A cysteine lay on a strand in the middle of the binding site, between an isoleucine and a lysine, with loops and a helix nearby. The target was a DUF5659 domain-containing protein from Thermodesulfobacteriota, possibly a single domain of it, and the binder was a 119-residue nanobody. All structures and binding effects described here were predicted by computation, not measured.

Target sequence: MEPQWLYTQLSIVAERLGIALLETNLKHEKPPVKSGICKIGRRYIVITDRQDPIEKRIDLLASCLKLHDLNHVYLLPKIRDFLDRQ

Starting nanobody: QVQLVESGGGLVQAGGSLRLSCAASGYTSGIAVMGWYRQAPGKERELVAGIIVIYNKEYYADSVKGRFTISRDNAKNTVYLQMNSLKPEDTAVYYCAAQRGGYNLKEYWGQGTQVTVSS

Predicted structure:
Amino acid sequence: MEPQWLYTQLSIVAERLGIALLETNLKHEKPPVKSGICKIGRRYIVITDRQDPIEKRIDLLASCLKLHDLNHVYLLPKIRDFLDRQ
Amino acid sequence: QVQLVESGGGLVQAGGSLRLSCAASGYTSGIAVMGWYRQAPGKERELVAGIIVIYNKEYYADSVKGRFTISRDNAKNTVYLQMNSLKPEDTAVYYCAAQRGGYNLKEYWGQGTQVTVSS
Repeated sequence: MEPQWLYTQLSIVAERLGIALLETNLKHEKPPVKSGICKIGRRYIVITDRQDPIEKRIDLLASCLKLHDLNHVYLLPKIRDFLDRQ
Repeated sequence: QVQLVESGGGLVQAGGSLRLSCAASGYTSGIAVMGWYRQAPGKERELVAGIIVIYNKEYYADSVKGRFTISRDNAKNTVYLQMNSLKPEDTAVYYCAAQRGGYNLKEYWGQGTQVTVSS
């Protein structure tokens, strides 16, 4: 499965779930900010570093998606299979 | 590993103002989100305002929009809550919270500061 396509599909699912995905170059932040999953009220936020390998960004976004109940969310079969294996 | 210390709470008359401060200390590297929550007697704790360190993106509860402003001192890992036009229903214990980035939702909480708004 092509990594950029997978990342794009996971990003689309995240948007539908109301997850804020913030993509940035974290090396420029002072004080340092770590990529990860955060929450404000009930809203999940994923902060990714554009300089990280795409596999790391995929893993982070997938981890946030798995915190949600996906049983009633339409997912492409390949995407559901990927998330189930995580 | 992260300590959060709130200050600035107290007693104020309706229509008045208060400024809360929250200083983060200890191992503060990697904090990505800071914010304010409040809990009134008999109610669940609720979001008041939050800020994402990157871009200083601000979030507010509807009940405080236009009256409260969250801000951050980038150099000190300190956040502020300017509370204007205070109402008796703003009476609550106000808690500072912070979250480090990573794969786990790890939250740090302060001890809380009482805000009491009298008629």

Residues are numbered sequentially along each chain, not by an antibody scheme. Initially, the nanobody's CDR3 followed the target strand around C38 and reached the helix bearing D59, L60 and S63. CDR2 covered a largely hydrophobic patch including target L22, I45 and I47, while CDR1 and the framework met target I40.

## Variant 1: G30S, Y55L and G102S

Together, G30S, Y55L and G102S were predicted to be neutral. In CDR1, S30 rested against target K34, whereas the glycine had made a backbone hydrogen bond with P32. CDR2 position 55 moved from target T24 to L22. In CDR3, S102 kept the backbone bond to target I37 but lost that to S35. These exchanges may have cancelled out, and the starting design was retained.

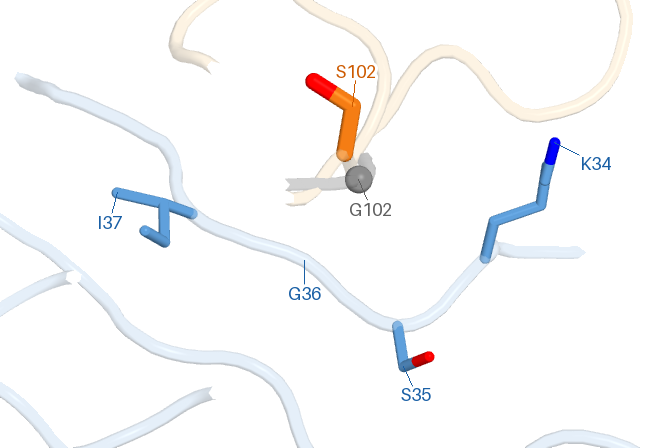
G102S beside target K34, S35, G36 and I37, with the old side chain gray, the new one orange and target residues blue. Throughout, dashed lines are the polar contacts of just the one model drawn; the text counts only contacts that most of the models share.

## Variant 2: G101Q

The CDR3 edit G101Q ranked worse than the starting design and was dropped. The glycine had only grazed the target, while glutamine lay against K34 and G36 and hydrogen-bonded to the K34 backbone. However, binder G30 and G102 lost their backbone bonds to target P32 and S35, which may have outweighed the gain in this setting.

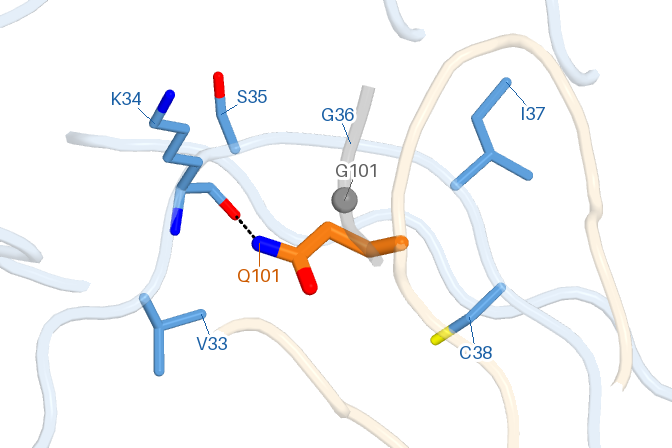
G101Q with target residues V33 through C38.

## Variant 3: G50L

G50L, in CDR2, came out far behind in the prediction and was not kept. The glycine had sat just within reach of target I40, and with leucine the complex could not be modelled reliably. There was probably little room for a side chain here.

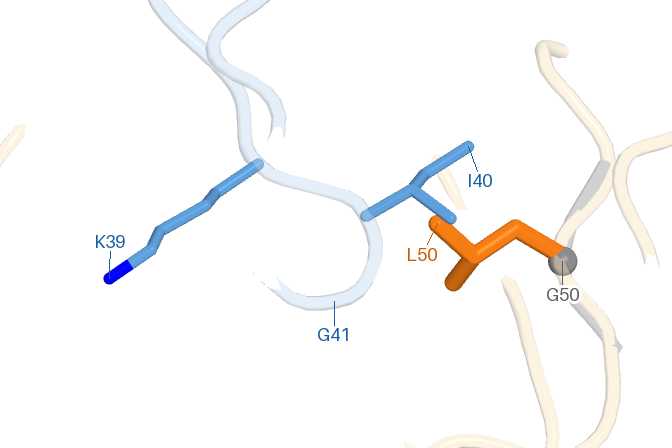
G50L, laid onto the earlier design's pose, near target K39, I40 and G41.

## Variant 4: Y55I, R100P and L105P

The combination of Y55I, R100P and L105P was predicted to be beneficial and became the best design so far. Binder I55 met target L22 instead of T24, pairing aliphatic side chains. In CDR3, P100 gave up the arginine's marginal contact with target I37, and P105 merely brushed I37 where leucine had covered I37, C38 and Y44. These contacts did not explain the gain. The prolines may have stiffened the loop, but no edit was tested separately.

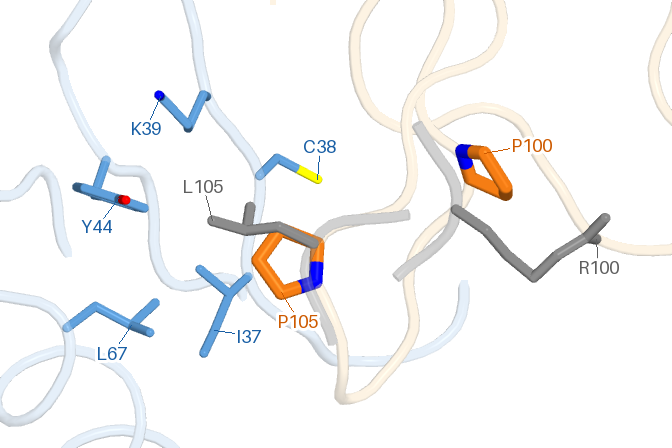
L105P and R100P near target I37, C38, K39, Y44 and L67.

## Variant 5: G101Q, G102S and N104Y

G101Q, G102S and N104Y together ranked better, and all were carried forward. Binder N104 had lacked a stable partner, whereas tyrosine spanned target I37, S63 and L67, bridging strand and helix with its ring. Q101 gained contact with target V33 and a bond to the K34 backbone, while S102 kept its backbone bond to I37 but not to S35.

Neighbouring binder Y103 formed hydrogen bonds with the target's I37 backbone and S63, although CDR1 lost contacts. Since G101Q alone had been deleterious, the predicted gain probably depended on its partners or on the altered loop.

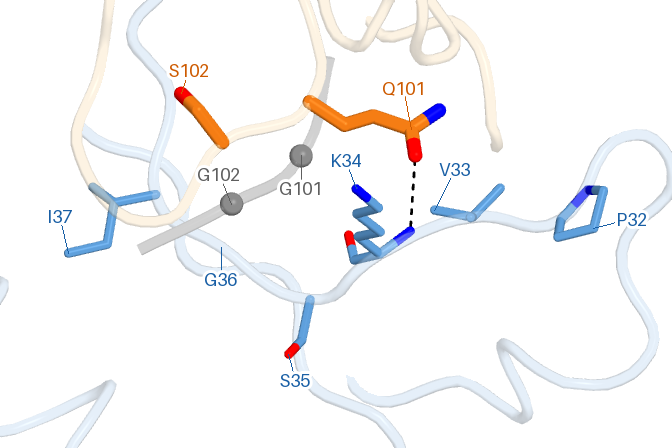
G102S and G101Q alongside target residues P32 through I37.

## Variant 6: G50K, I54V and Y59A

With G50K, I54V and Y59A, the nanobody ranked far worse than the best design so far. No dependable binding arrangement emerged. The edits shortened CDR2 side chains that had covered target V33 and I47 (position 54) and I40 (position 59). Lysine may also have crowded position 50, as suspected for leucine, but the effects could not be separated.

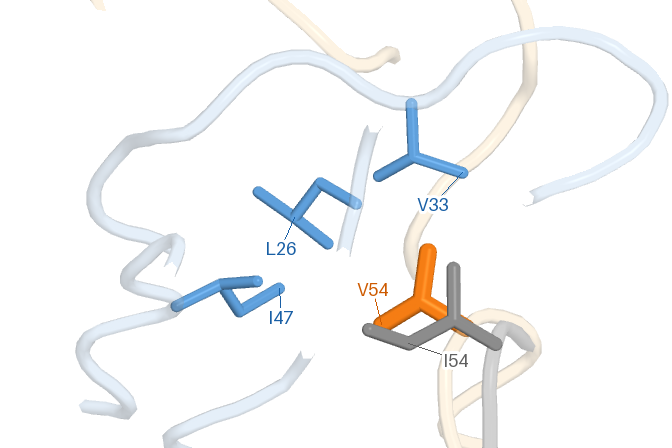
I54V, laid onto the earlier design's pose, near target L26, V33 and I47.

## Variant 7: Y103F

Y103F was predicted to be strongly deleterious. Phenylalanine preserved the backbone bond with target I37 and the packing against L60 and S63, but lacked the hydroxyl that had bonded to S63. Binder I52 also lost touch with target L22. The hydroxyl was the only chemical difference, suggesting that it helped anchor CDR3 to the helix.

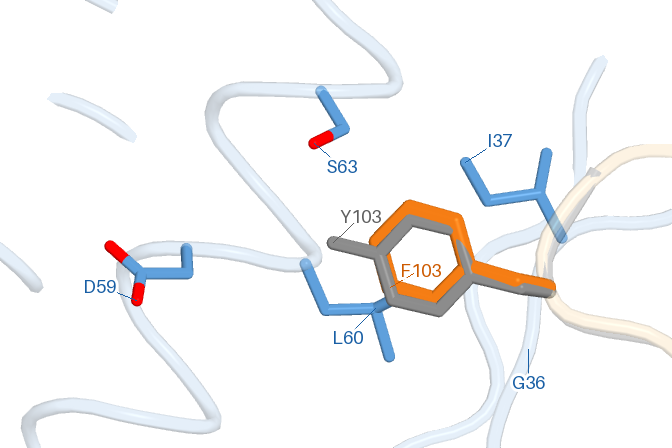
Y103F among target G36, I37, D59, L60 and S63.

## Variant 8: Q99N, Y104Q and P105V

The CDR3 edits Q99N, Y104Q and P105V fell far behind in the prediction. The shorter N99 still touched target K39 but lost its backbone bond there and its contact with C38. Q104 held none of the tyrosine's contacts. P105 had by now settled against target I37, C38, K39 and Y44, of which valine kept only K39 and Y44. Binder Y103 also lost its bonds to target I37 and S63, suggesting that the loop had loosened broadly.

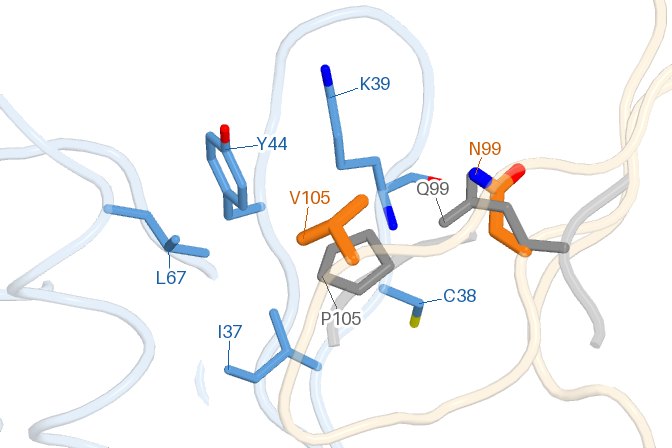
P105V and Q99N near target I37, C38, K39, Y44 and L67.

## Variant 9: P105S

On its own, P105S ranked far worse. The small, polar serine only skimmed target I37 and C38, which proline had covered along with K39 and Y44. Binder Y103 lost its backbone bond with target I37, and Y104 drew away from I37 and S63. Proline therefore seemed to support its neighbours as well as supplying a nonpolar surface.

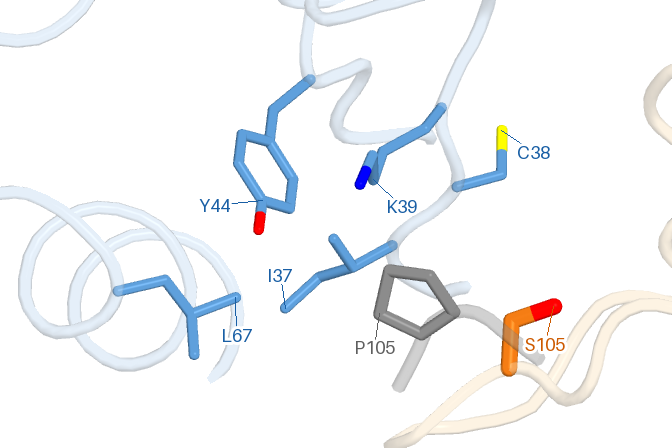
P105S facing target I37, C38, K39, Y44 and L67.

## Variant 10: I55V

I55V made no appreciable difference in the prediction, so isoleucine stayed. The shorter valine scarcely reached target L22, against which isoleucine had rested. That contact apparently contributed little.

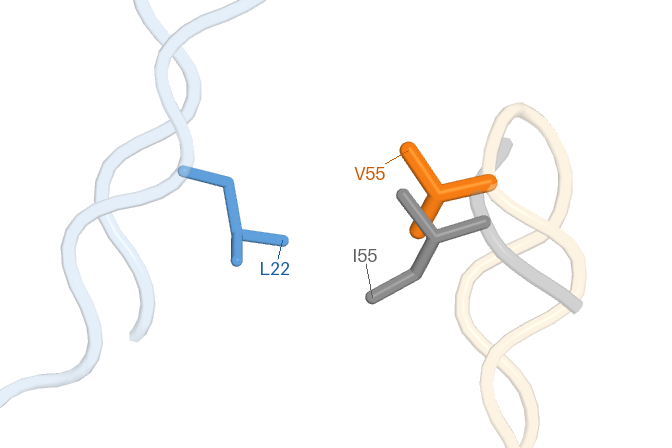
I55V beside target L22.

## Variant 11: I54R, Q101Y and P105F

Combining I54R, Q101Y and P105F was predicted to be highly deleterious. Binder R54 retained contact with target V33 and I47 and added a bond to the K34 backbone, while Y101 lay against V33 and K34 without the glutamine's bond. F105 kept the proline's partners except target I37. CDR2 lost target L22, and binder Y103 again lost its backbone bond to I37, possibly because the proline was gone.

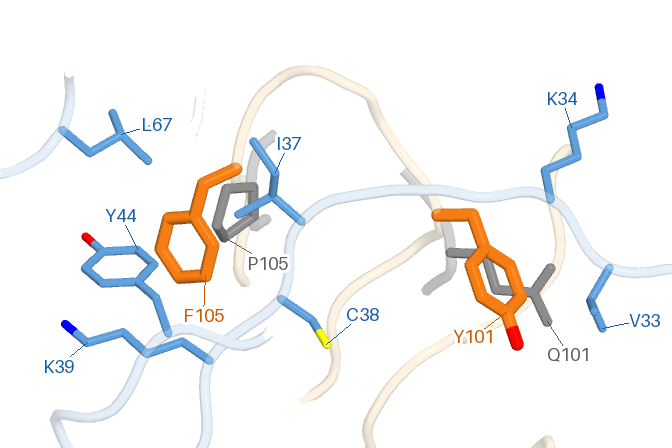
P105F and Q101Y with target V33, K34, I37, C38, K39, Y44 and L67.

## Variant 12: P105Y

The single edit P105Y also came out far behind in the prediction. Tyrosine touched the same target residues as proline, yet the backbone bond between binder Y103 and target I37 disappeared, as did CDR2's contacts with L22. That bond had been lost with every replacement of P105, small or large, suggesting that proline's constraint on the backbone mattered more than coverage.

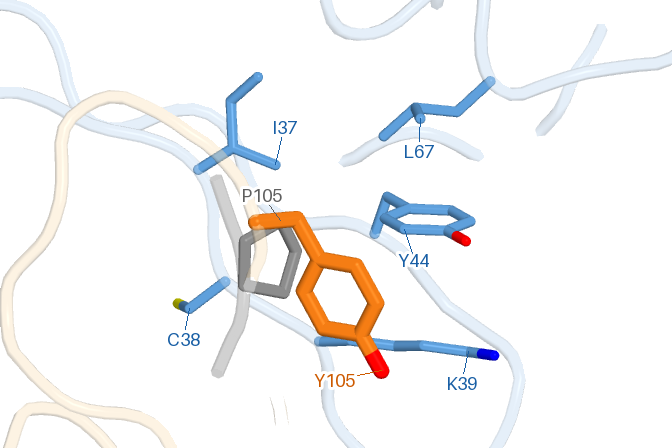
P105Y against target I37, C38, K39, Y44 and L67.

## Variant 13: I52W, Q99R and Q101D

I52W, Q99R and Q101D ranked far worse as a group. The model found no credible placement for the nanobody. Tryptophan may have been too bulky where isoleucine had met target L22 and I45. Arginine brought a positive charge near target K39, and aspartate shortened the side chain that had reached the K34 backbone. Any of these could have contributed.

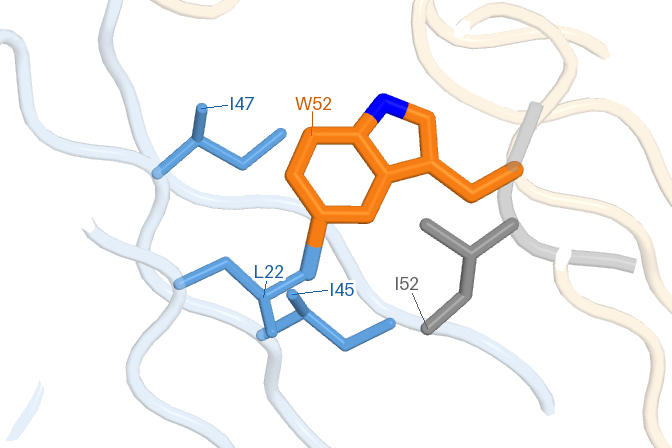
I52W near target L22, I45 and I47.

## Variant 14: I52L

The CDR2 edit I52L came out ahead in the prediction and became the best design so far. Leucine stayed against target I45 but gave up L22, so added contact at this position did not account for the gain. With the same volume but different branching, it may have fitted the hydrophobic patch with less strain.

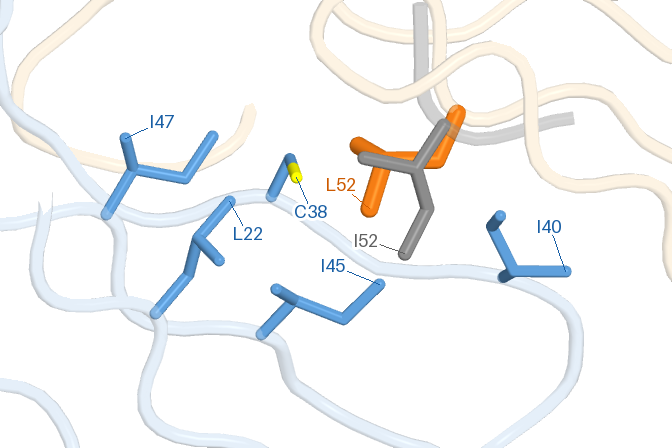
I52L among target L22, C38, I40, I45 and I47.

## Variant 15: V33H, S102A and Y103Q

Together, V33H, S102A and Y103Q were predicted to be severely deleterious, and the complex could not be placed with confidence. Histidine introduced a polar ring where the binder's valine had met target C38 and I40. Alanine could in principle have kept the serine's backbone bond to target I37. Glutamine replaced the tyrosine that had covered target L60 and bonded to S63 and the D59 backbone, a plausible but unisolated cause.

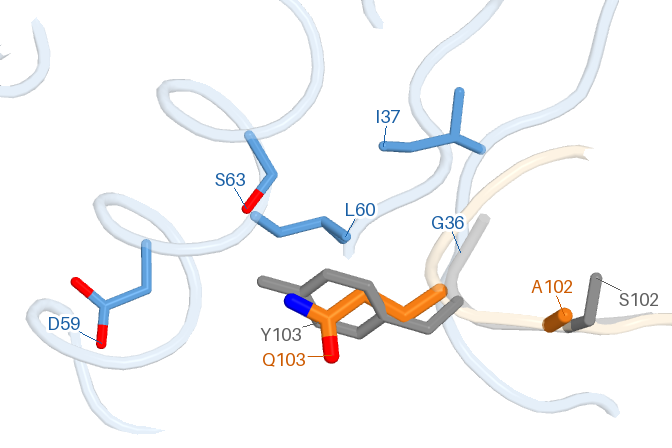
Y103Q and S102A near target G36, I37, D59, L60 and S63.

## Variant 16: L52F, Y59T and P105N

L52F, Y59T and P105N ranked far below the best design so far, again without a reliable model of the complex. Phenylalanine added bulk beside target I45, threonine removed the ring that had rested on I40, and asparagine displaced the proline along the strand. Earlier single edits made position 105 a likely contributor.

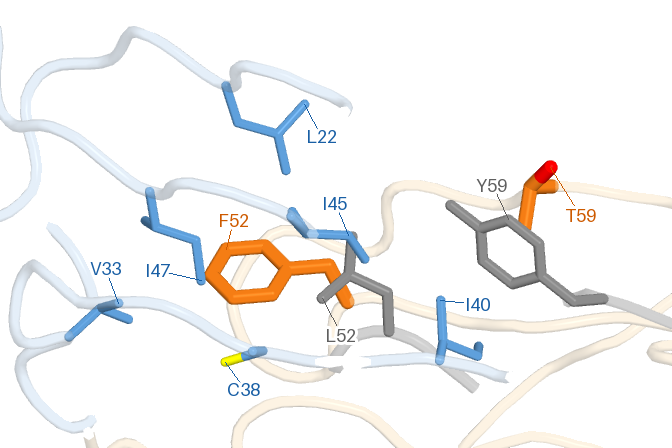
L52F and Y59T with target L22, V33, C38, I40, I45 and I47.

## The final design and the target's preferences

Variant 14 was the best overall, combining I52L, Y55I, R100P, G101Q, G102S, N104Y and L105P. It ranked far better than the start, with a confidently predicted interface.

Final nanobody: QVQLVESGGGLVQAGGSLRLSCAASGYTSGIAVMGWYRQAPGKERELVAGILVIINKEYYADSVKGRFTISRDNAKNTVYLQMNSLKPEDTAVYYCAAQPQSYYPKEYWGQGTQVTVSS

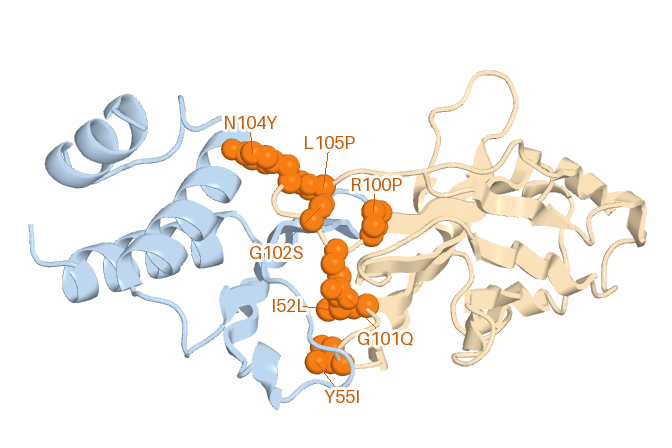
The final complex, with the target pale blue, the binder pale orange and side chains that differ from the start as orange spheres.

The predictions favored a CDR3 held along target I37 to K39, with binder positions 102 and 103 pairing backbone to backbone with I37. Single edits supported tyrosine at 103, whose hydroxyl reached the target helix, and proline at 105. Glutamine at 99 and an aromatic residue at 104 fitted this arrangement, although neither was tested alone, and Q101 was favored only in combination.

On the hydrophobic patch, the predictions preferred leucine at binder position 52 and tolerated isoleucine or valine at 55. Binder V33, L47 and Y59 covered target I40, and I54 met target V33 and I47. Salt bridges from binder E44 and E107 to target R42 and K39, respectively, were modelled but untested. The changes to avoid, according to the predictions, were placing a large side chain at 50, removing the Y103 hydroxyl, replacing P105 and, less certainly, putting an aromatic ring at 52.